# Designing a nanobody against ribonuclease VapC

The starting design is a 113-residue nanobody that sits against a mostly helical face of its target, ribonuclease VapC from Alphaproteobacteria.

Target sequence: MRFLVDTNVISEIRKRERADPNVIRWVSQTPAEDIGTSVLVLAEIRRGIELKRRNDPLQAKSLDRWFSQMRARLADRVIPIDETTAETLAILGIPNPLPLIDSLLAATAKVHGLTLVTRNITDIAATGVSLLDPFAAS

Starting nanobody: QVQLQESGGGLVQAGGSLRLSCAASGNALRGNSMGWYRQAPGKEREFVAAIIFLGVTFYADSVKGRFTISRDNAKNTVYLQMNSLKPEDTAVYYCASLPYNYWGQGTQVTVSS

Folding the sequences together gives this model.
Amino acid sequence: MRFLVDTNVISEIRKRERADPNVIRWVSQTPAEDIGTSVLVLAEIRRGIELKRRNDPLQAKSLDRWFSQMRARLADRVIPIDETTAETLAILGIPNPLPLIDSLLAATAKVHGLTLVTRNITDIAATGVSLLDPFAAS
Amino acid sequence: QVQLQESGGGLVQAGGSLRLSCAASGNALRGNSMGWYRQAPGKEREFVAAIIFLGVTFYADSVKGRFTISRDNAKNTVYLQMNSLKPEDTAVYYCASLPYNYWGQGTQVTVSS
């Protein structure tokens, strides 16, 4: 596993033909065994589905099926938050605090020696974490 | 090393159906993005369908609604269900592993009018 993808990347893939072609190209050309995510990304996606359920339960049920299939395809490539990550998070936040989710994703990537795959390059660059913007043209 | 083997090609009447299979050895299919391409005599190879990471599918406009790509990870196999076949679909069909750029040897599909 080499890449930690954020919520925006996974949500973009779900758009299919409407997705950014740079994201689709990167994902198509990257070995699936190299692509993983965080439990935080799963939590963000699940929260979005539960919010949708309040107003559109049929759409939420459709998203439930997609989420279940997505989770199965990720297999064991979903990284939990452990004590080492929590300590790393504290260090990353000292000079310039980030939003909590971004900080936890950066800390997870740093602890596991991964490249964080995100559109939010500018905000996270100061952490020194390896970054890739899949929305940028190559 | 990964090997891809296509099967299921043949001769079929226009309006008929065929199901192509692409069996892989090694890690070619472990959720990896896979594609089907075709090449008619004297023409360049063209995209037909892909199934990418997280199971999202894409189709060439010429085959949308008639062809369906799917995979069975337990069998390490990708399928192309081809319905409502036309003589224009006559070609050699190739399976490919997109991350590794591995290709099968192809299977002939011939659609008679």

Numbering is sequential along each chain and follows no antibody scheme. CDR2 makes most of the contacts: Ile52, Phe53, Leu54 and Val56 rest on largely hydrophobic target residues, while Thr57 hydrogen-bonds to the target's Arg16. CDR1 and CDR3 meet the target between its Ser28 and Ala32.

All structures and binding effects here come from computation, not measurement. Each step mutates the template, meaning the best design so far, and is compared with it.

## 1. F58L

F58L, in CDR2, is predicted to strengthen binding greatly. Phe58 lies against the target's Arg16, Glu17 and Ile24, and leucine keeps only the first two. Elsewhere, the binder's Tyr59 gains a backbone hydrogen bond to target Glu17 and its Leu54 reaches target Ile10, although its Phe53 leaves target Ala32. The smaller side chain may let CDR2 settle more snugly. This variant becomes the template.

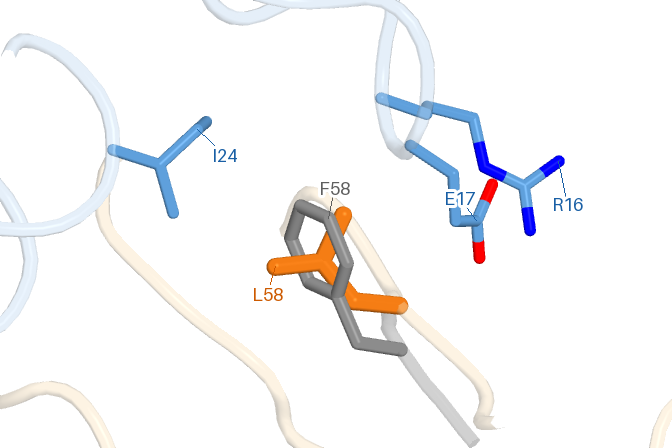
F58L beside the target's Arg16, Glu17 and Ile24, with the old side chain gray, the new one orange and target residues blue. Here and below, any dashes link polar atoms that lie close in one sampled model; some don't hold up in repeat predictions, and the text doesn't count them.

## 2. L54I/L58F

Together, these CDR2 mutations are predicted to weaken binding sharply. In the template, Leu54 nestles among the target's Ile10, Ile13, Met70 and Leu74, and its backbone hydrogen-bonds to target Arg73. The variant has no reliable modelled placement. Restoring Phe58 undoes the previous gain, and isoleucine, which branches closer to the backbone than leucine, may also fit the hydrophobic patch poorly. The template stays.

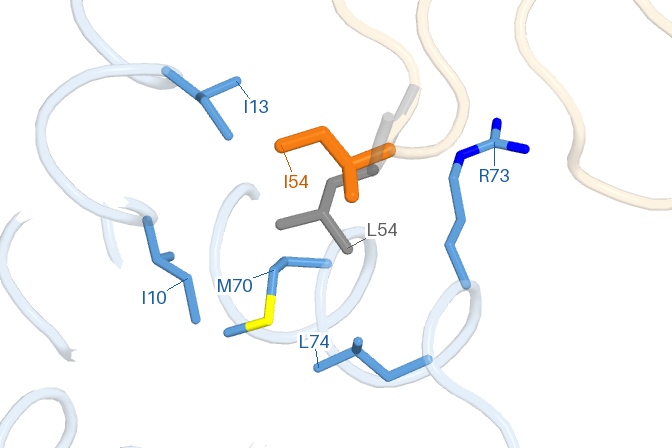
L54I with the target's Ile10, Ile13, Met70, Arg73 and Leu74.

## 3. G31F/N32L

This CDR1 pair is expected to weaken binding considerably. Where Gly31 only grazes the target's Ala32, phenylalanine forms a backbone-to-backbone hydrogen bond with it and leans on target Glu33. Leucine, however, cannot replace the hydrogen bond from the Asn32 side chain to that alanine's backbone, and finds no stable contact. The binder's Phe53 regains target Ala32, while its Ile52 loses target Ile24. The losses apparently outweigh the gains, and neither mutation is kept.

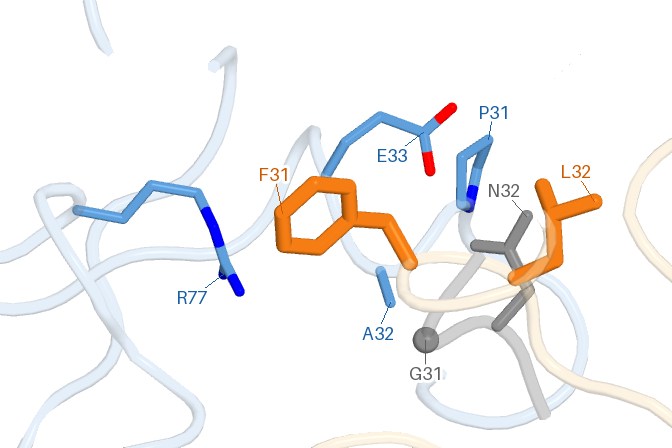
G31F/N32L near the target's Pro31, Ala32, Glu33 and Arg77.

## 4. P99I

Predicted binding is essentially unchanged by P99I, in CDR3. Isoleucine covers the target's Gln29, Thr30 and Pro31 just as proline does, though the binder's Tyr100 slips off Pro31. The proline ring therefore seems dispensable, but the template keeps it.

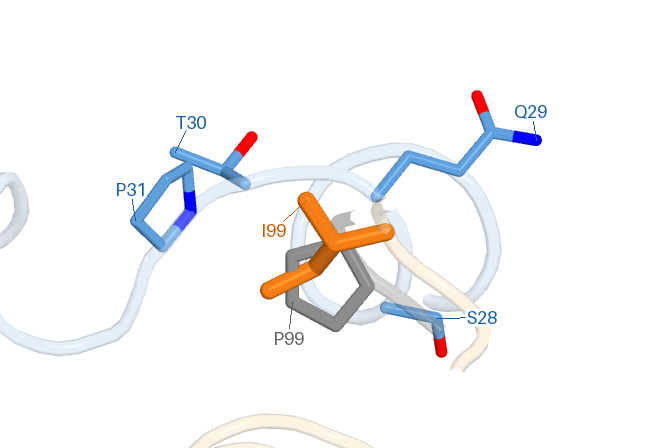
P99I beside the target's Ser28, Gln29, Thr30 and Pro31.

## 5. N32P/L58I

A large weakening of binding is predicted for N32P/L58I, which spans CDR1 and CDR2. No trustworthy complex emerges. Proline cannot supply Asn32's hydrogen bond to target Ala32, and isoleucine reshapes the side chain facing target Arg16 and Glu17. Either could be responsible, and both are discarded.

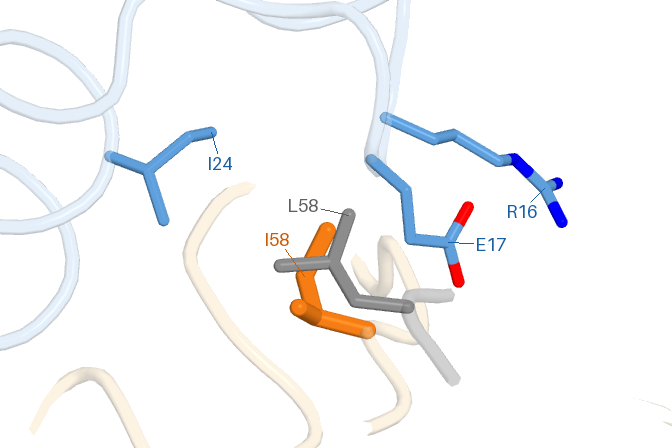
L58I with the target's Arg16, Glu17 and Ile24.

## 6. L58Q

L58Q alone is predicted to weaken binding severely, and the model cannot place the variant with confidence. A polar side chain might seem suited to the target's Arg16 and Glu17, but charged residues also have nonpolar carbon stems, which leucine plausibly covers better. Leu58 remains.

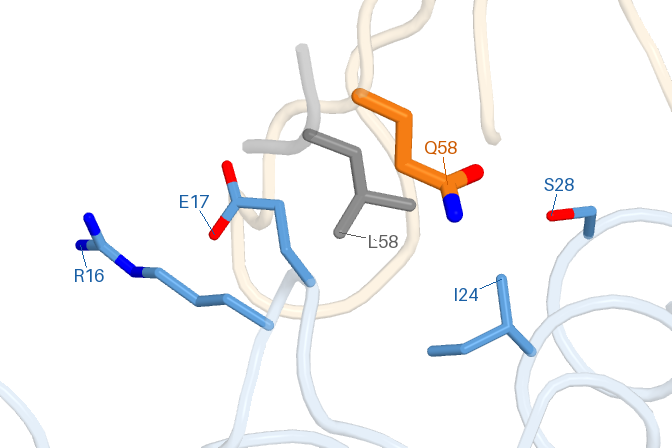
L58Q near the target's Arg16, Glu17, Ile24 and Ser28.

## 7. L98F/Y100M

With these two CDR3 mutations, predicted binding is far weaker. Leu98 rests on the target's Ser28, whereas phenylalanine merely brushes Ser28 and Gln29. Tyr100 lies on the target's Pro31, a common pairing of rings, but methionine makes no lasting contact. Both positions lose packing, so their effects cannot be separated. The template is unchanged.

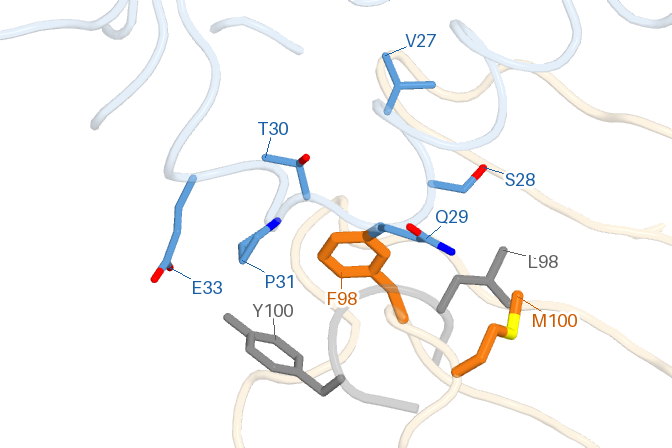
L98F/Y100M beside the target's Val27 through Pro31 and Glu33.

## 8. P99N

P99N is predicted to weaken binding. Asparagine hydrogen-bonds to the backbone of the target's Ser28 and Thr30 and still touches Gln29, but gives up proline's packing on Thr30 and Pro31. The binder's Tyr100 also loses target Pro31 and its Leu54 loses target Ile10, while its Phe53 regains target Ala32. The new bonds apparently do not repay the lost packing, so Pro99 stays.

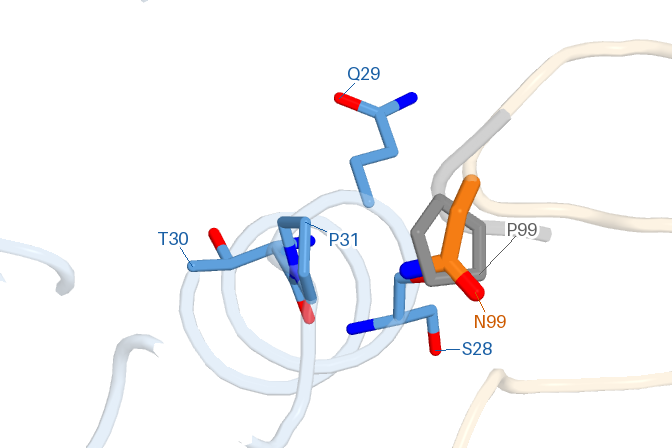
P99N with the target's Ser28, Gln29, Thr30 and Pro31.

## 9. G55T

Binding is expected to weaken markedly with G55T, in CDR2. Gly55 makes only glancing contact with the target's Arg73, and the threonine variant has no dependable placement, so contacts cannot explain the result. Glycine allows backbone angles that β-branched residues resist, which may matter in this loop. The mutation is dropped.

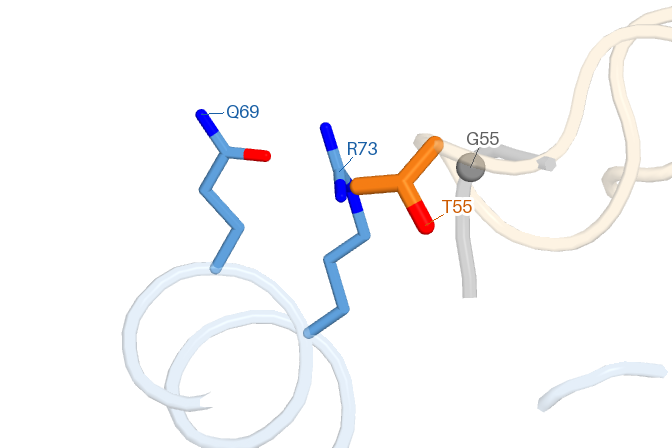
G55T laid onto the template's pose, near the target's Gln69 and Arg73.

## 10. L58V/L98F

The prediction for L58V/L98F is much weaker binding, with no convincing model of the complex. Valine shortens the CDR2 side chain facing target Arg16 and Glu17, while phenylalanine enlarges the CDR3 side chain on target Ser28. Neither is tested alone, and the template keeps both leucines.

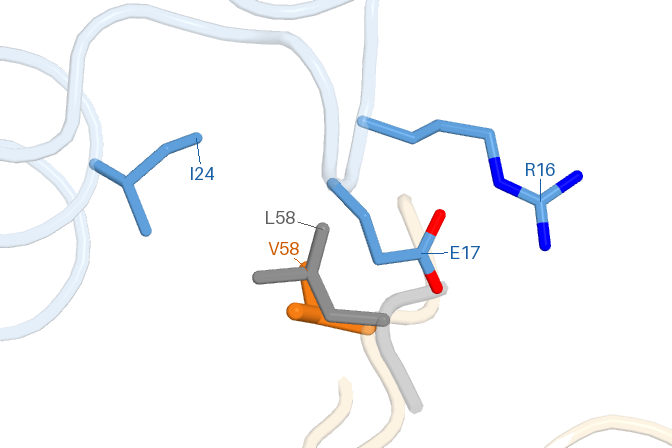
L58V beside the target's Arg16, Glu17 and Ile24.

## 11. G55M

G55M is predicted to weaken binding substantially. Methionine packs against the target's Arg73, which glycine hardly reaches, but two backbone hydrogen bonds disappear: binder Leu54 to target Arg73, and binder Thr57 to target Arg16. The added bulk may shift CDR2 with too little in return. Gly55 is retained.

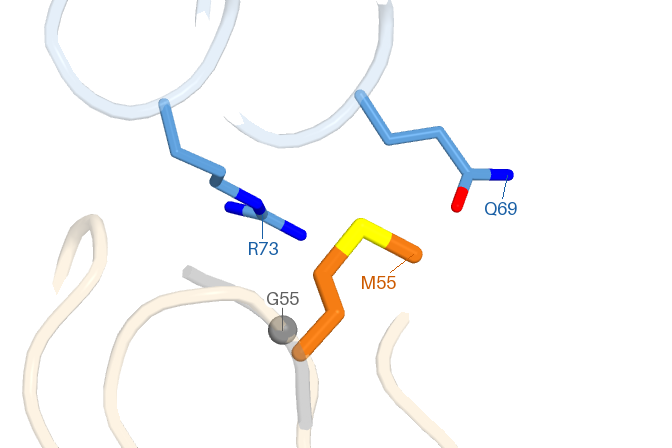
G55M near the target's Gln69 and Arg73.

## 12. G55Q/V56M

These neighbouring CDR2 mutations bring a steep predicted weakening of binding. In the template, Val56 fits against the target's Ile13 and Arg16, and Gly55 skims its Arg73. The variant cannot be placed reliably. Two longer side chains may crowd the loop, but their separate effects are unknown. Neither carries forward.

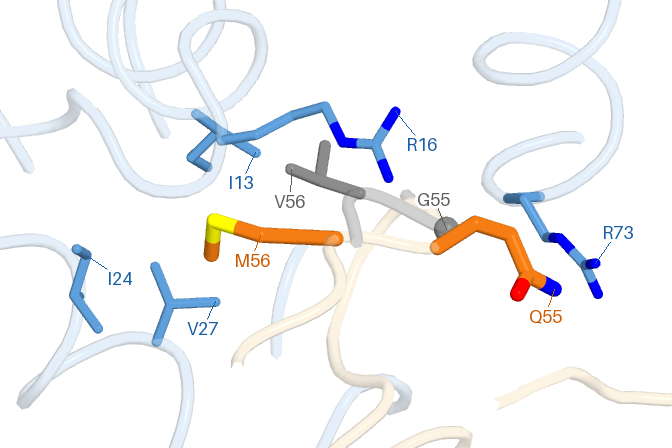
G55Q/V56M among the target's Ile13, Arg16, Ile24, Val27 and Arg73.

## 13. L54F

For L54F, the model predicts far weaker binding. Phenylalanine touches the same target residues as leucine (Ile10, Ile13, Met70 and Leu74), but the backbone hydrogen bond to target Arg73 is gone. The ring may be too large to let the backbone approach, suggesting that shape matters as well as hydrophobicity. Leu54 stays.

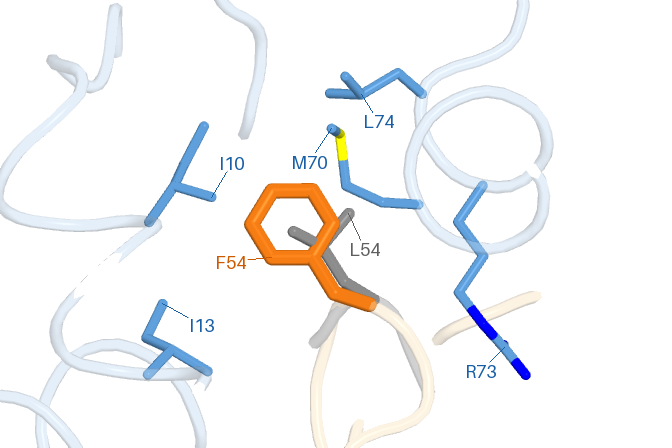
L54F with the target's Ile10, Ile13, Met70, Arg73 and Leu74.

## 14. G55D/P99S

This combination of CDR2 and CDR3 mutations is predicted to strengthen binding. Asp55 packs against the target's Arg73 and forms a salt bridge with it, although binder Leu54 loses its hydrogen bond there. Charge pairing may offset a cost that the neutral replacements of glycine could not. Ser99 trades proline's packing for hydrogen bonds to the backbone of target Ser28, including one from its own backbone. Neither mutation is isolated, so the credit cannot be divided. Both enter the template.

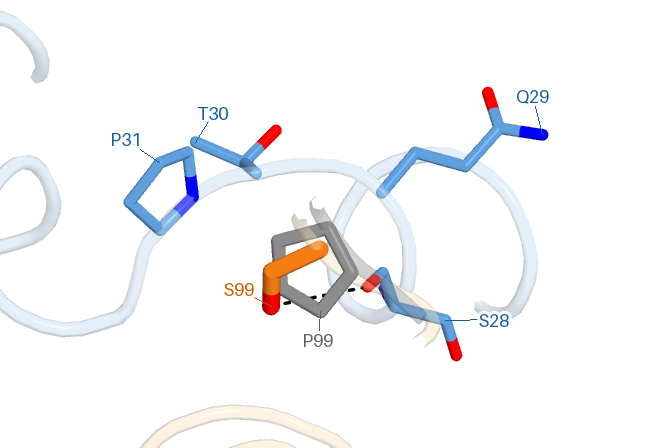
P99S beside the target's Ser28, Gln29, Thr30 and Pro31.

## 15. S99T

With S99T, predicted binding strengthens. Threonine keeps serine's hydrogen bonds to target Ser28 and adds packing on target Pro31, probably through its extra methyl group. The binder's Phe53 also regains target Ala32. This variant becomes the template.

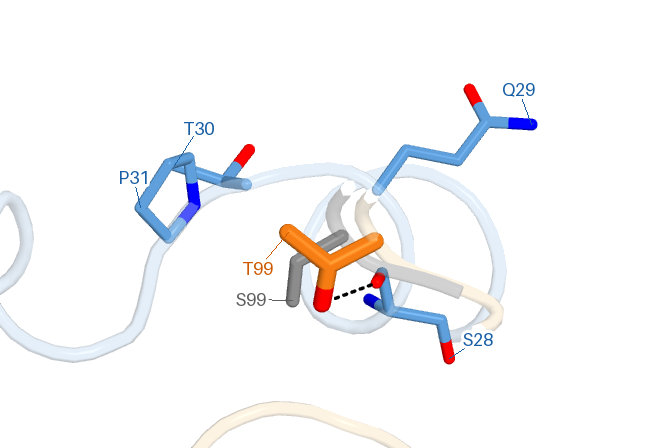
S99T with the target's Ser28, Gln29, Thr30 and Pro31.

## The resulting design

The best design overall carries G55D/F58L/P99T and is predicted to bind far more strongly than the start. Its confidently modelled interface also includes a salt bridge from framework Lys64 to the target's Glu17.

Final nanobody: QVQLQESGGGLVQAGGSLRLSCAASGNALRGNSMGWYRQAPGKEREFVAAIIFLDVTLYADSVKGRFTISRDNAKNTVYLQMNSLKPEDTAVYYCASLTYNYWGQGTQVTVSS

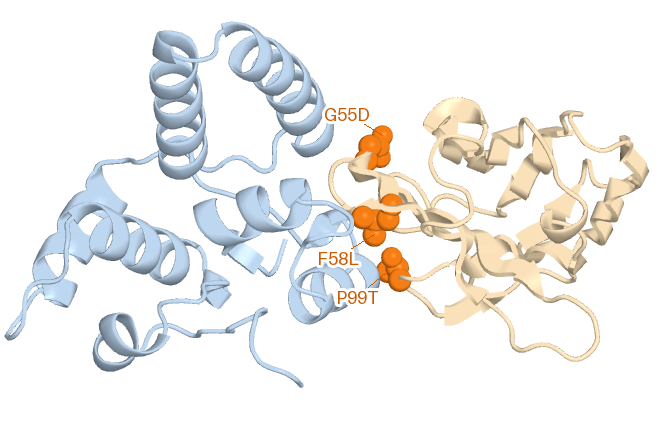
The final complex, with the target pale blue, the binder pale orange and side chains that differ from the start as orange spheres.

## What this target wants from a binder

The predictions favor a closely fitted hydrophobic CDR2, with Ile52, Phe53, Leu54 and Val56 covering the target's Ile13, Ile24, Val27, Ile35, Met70 and Leu74. Binder position 58 does best with leucine against target Arg16 and Glu17, flanked by hydrogen bonds from binder Thr57 and Tyr59.

At binder position 55, they favor aspartate opposite target Arg73, although it is seen only alongside a change at 99. Position 99 suits threonine, which both hydrogen-bonds and packs. The binder's Asn32, Leu98 and Tyr100 appear worth keeping, with the caveat that they are changed only within pairs.

The predictions disfavor an aromatic ring at binder position 54 or 58, glutamine at 58, threonine or methionine at 55, and asparagine at 99. More generally, they weigh against adding a contact at the expense of CDR2's backbone hydrogen bonds unless something compensates.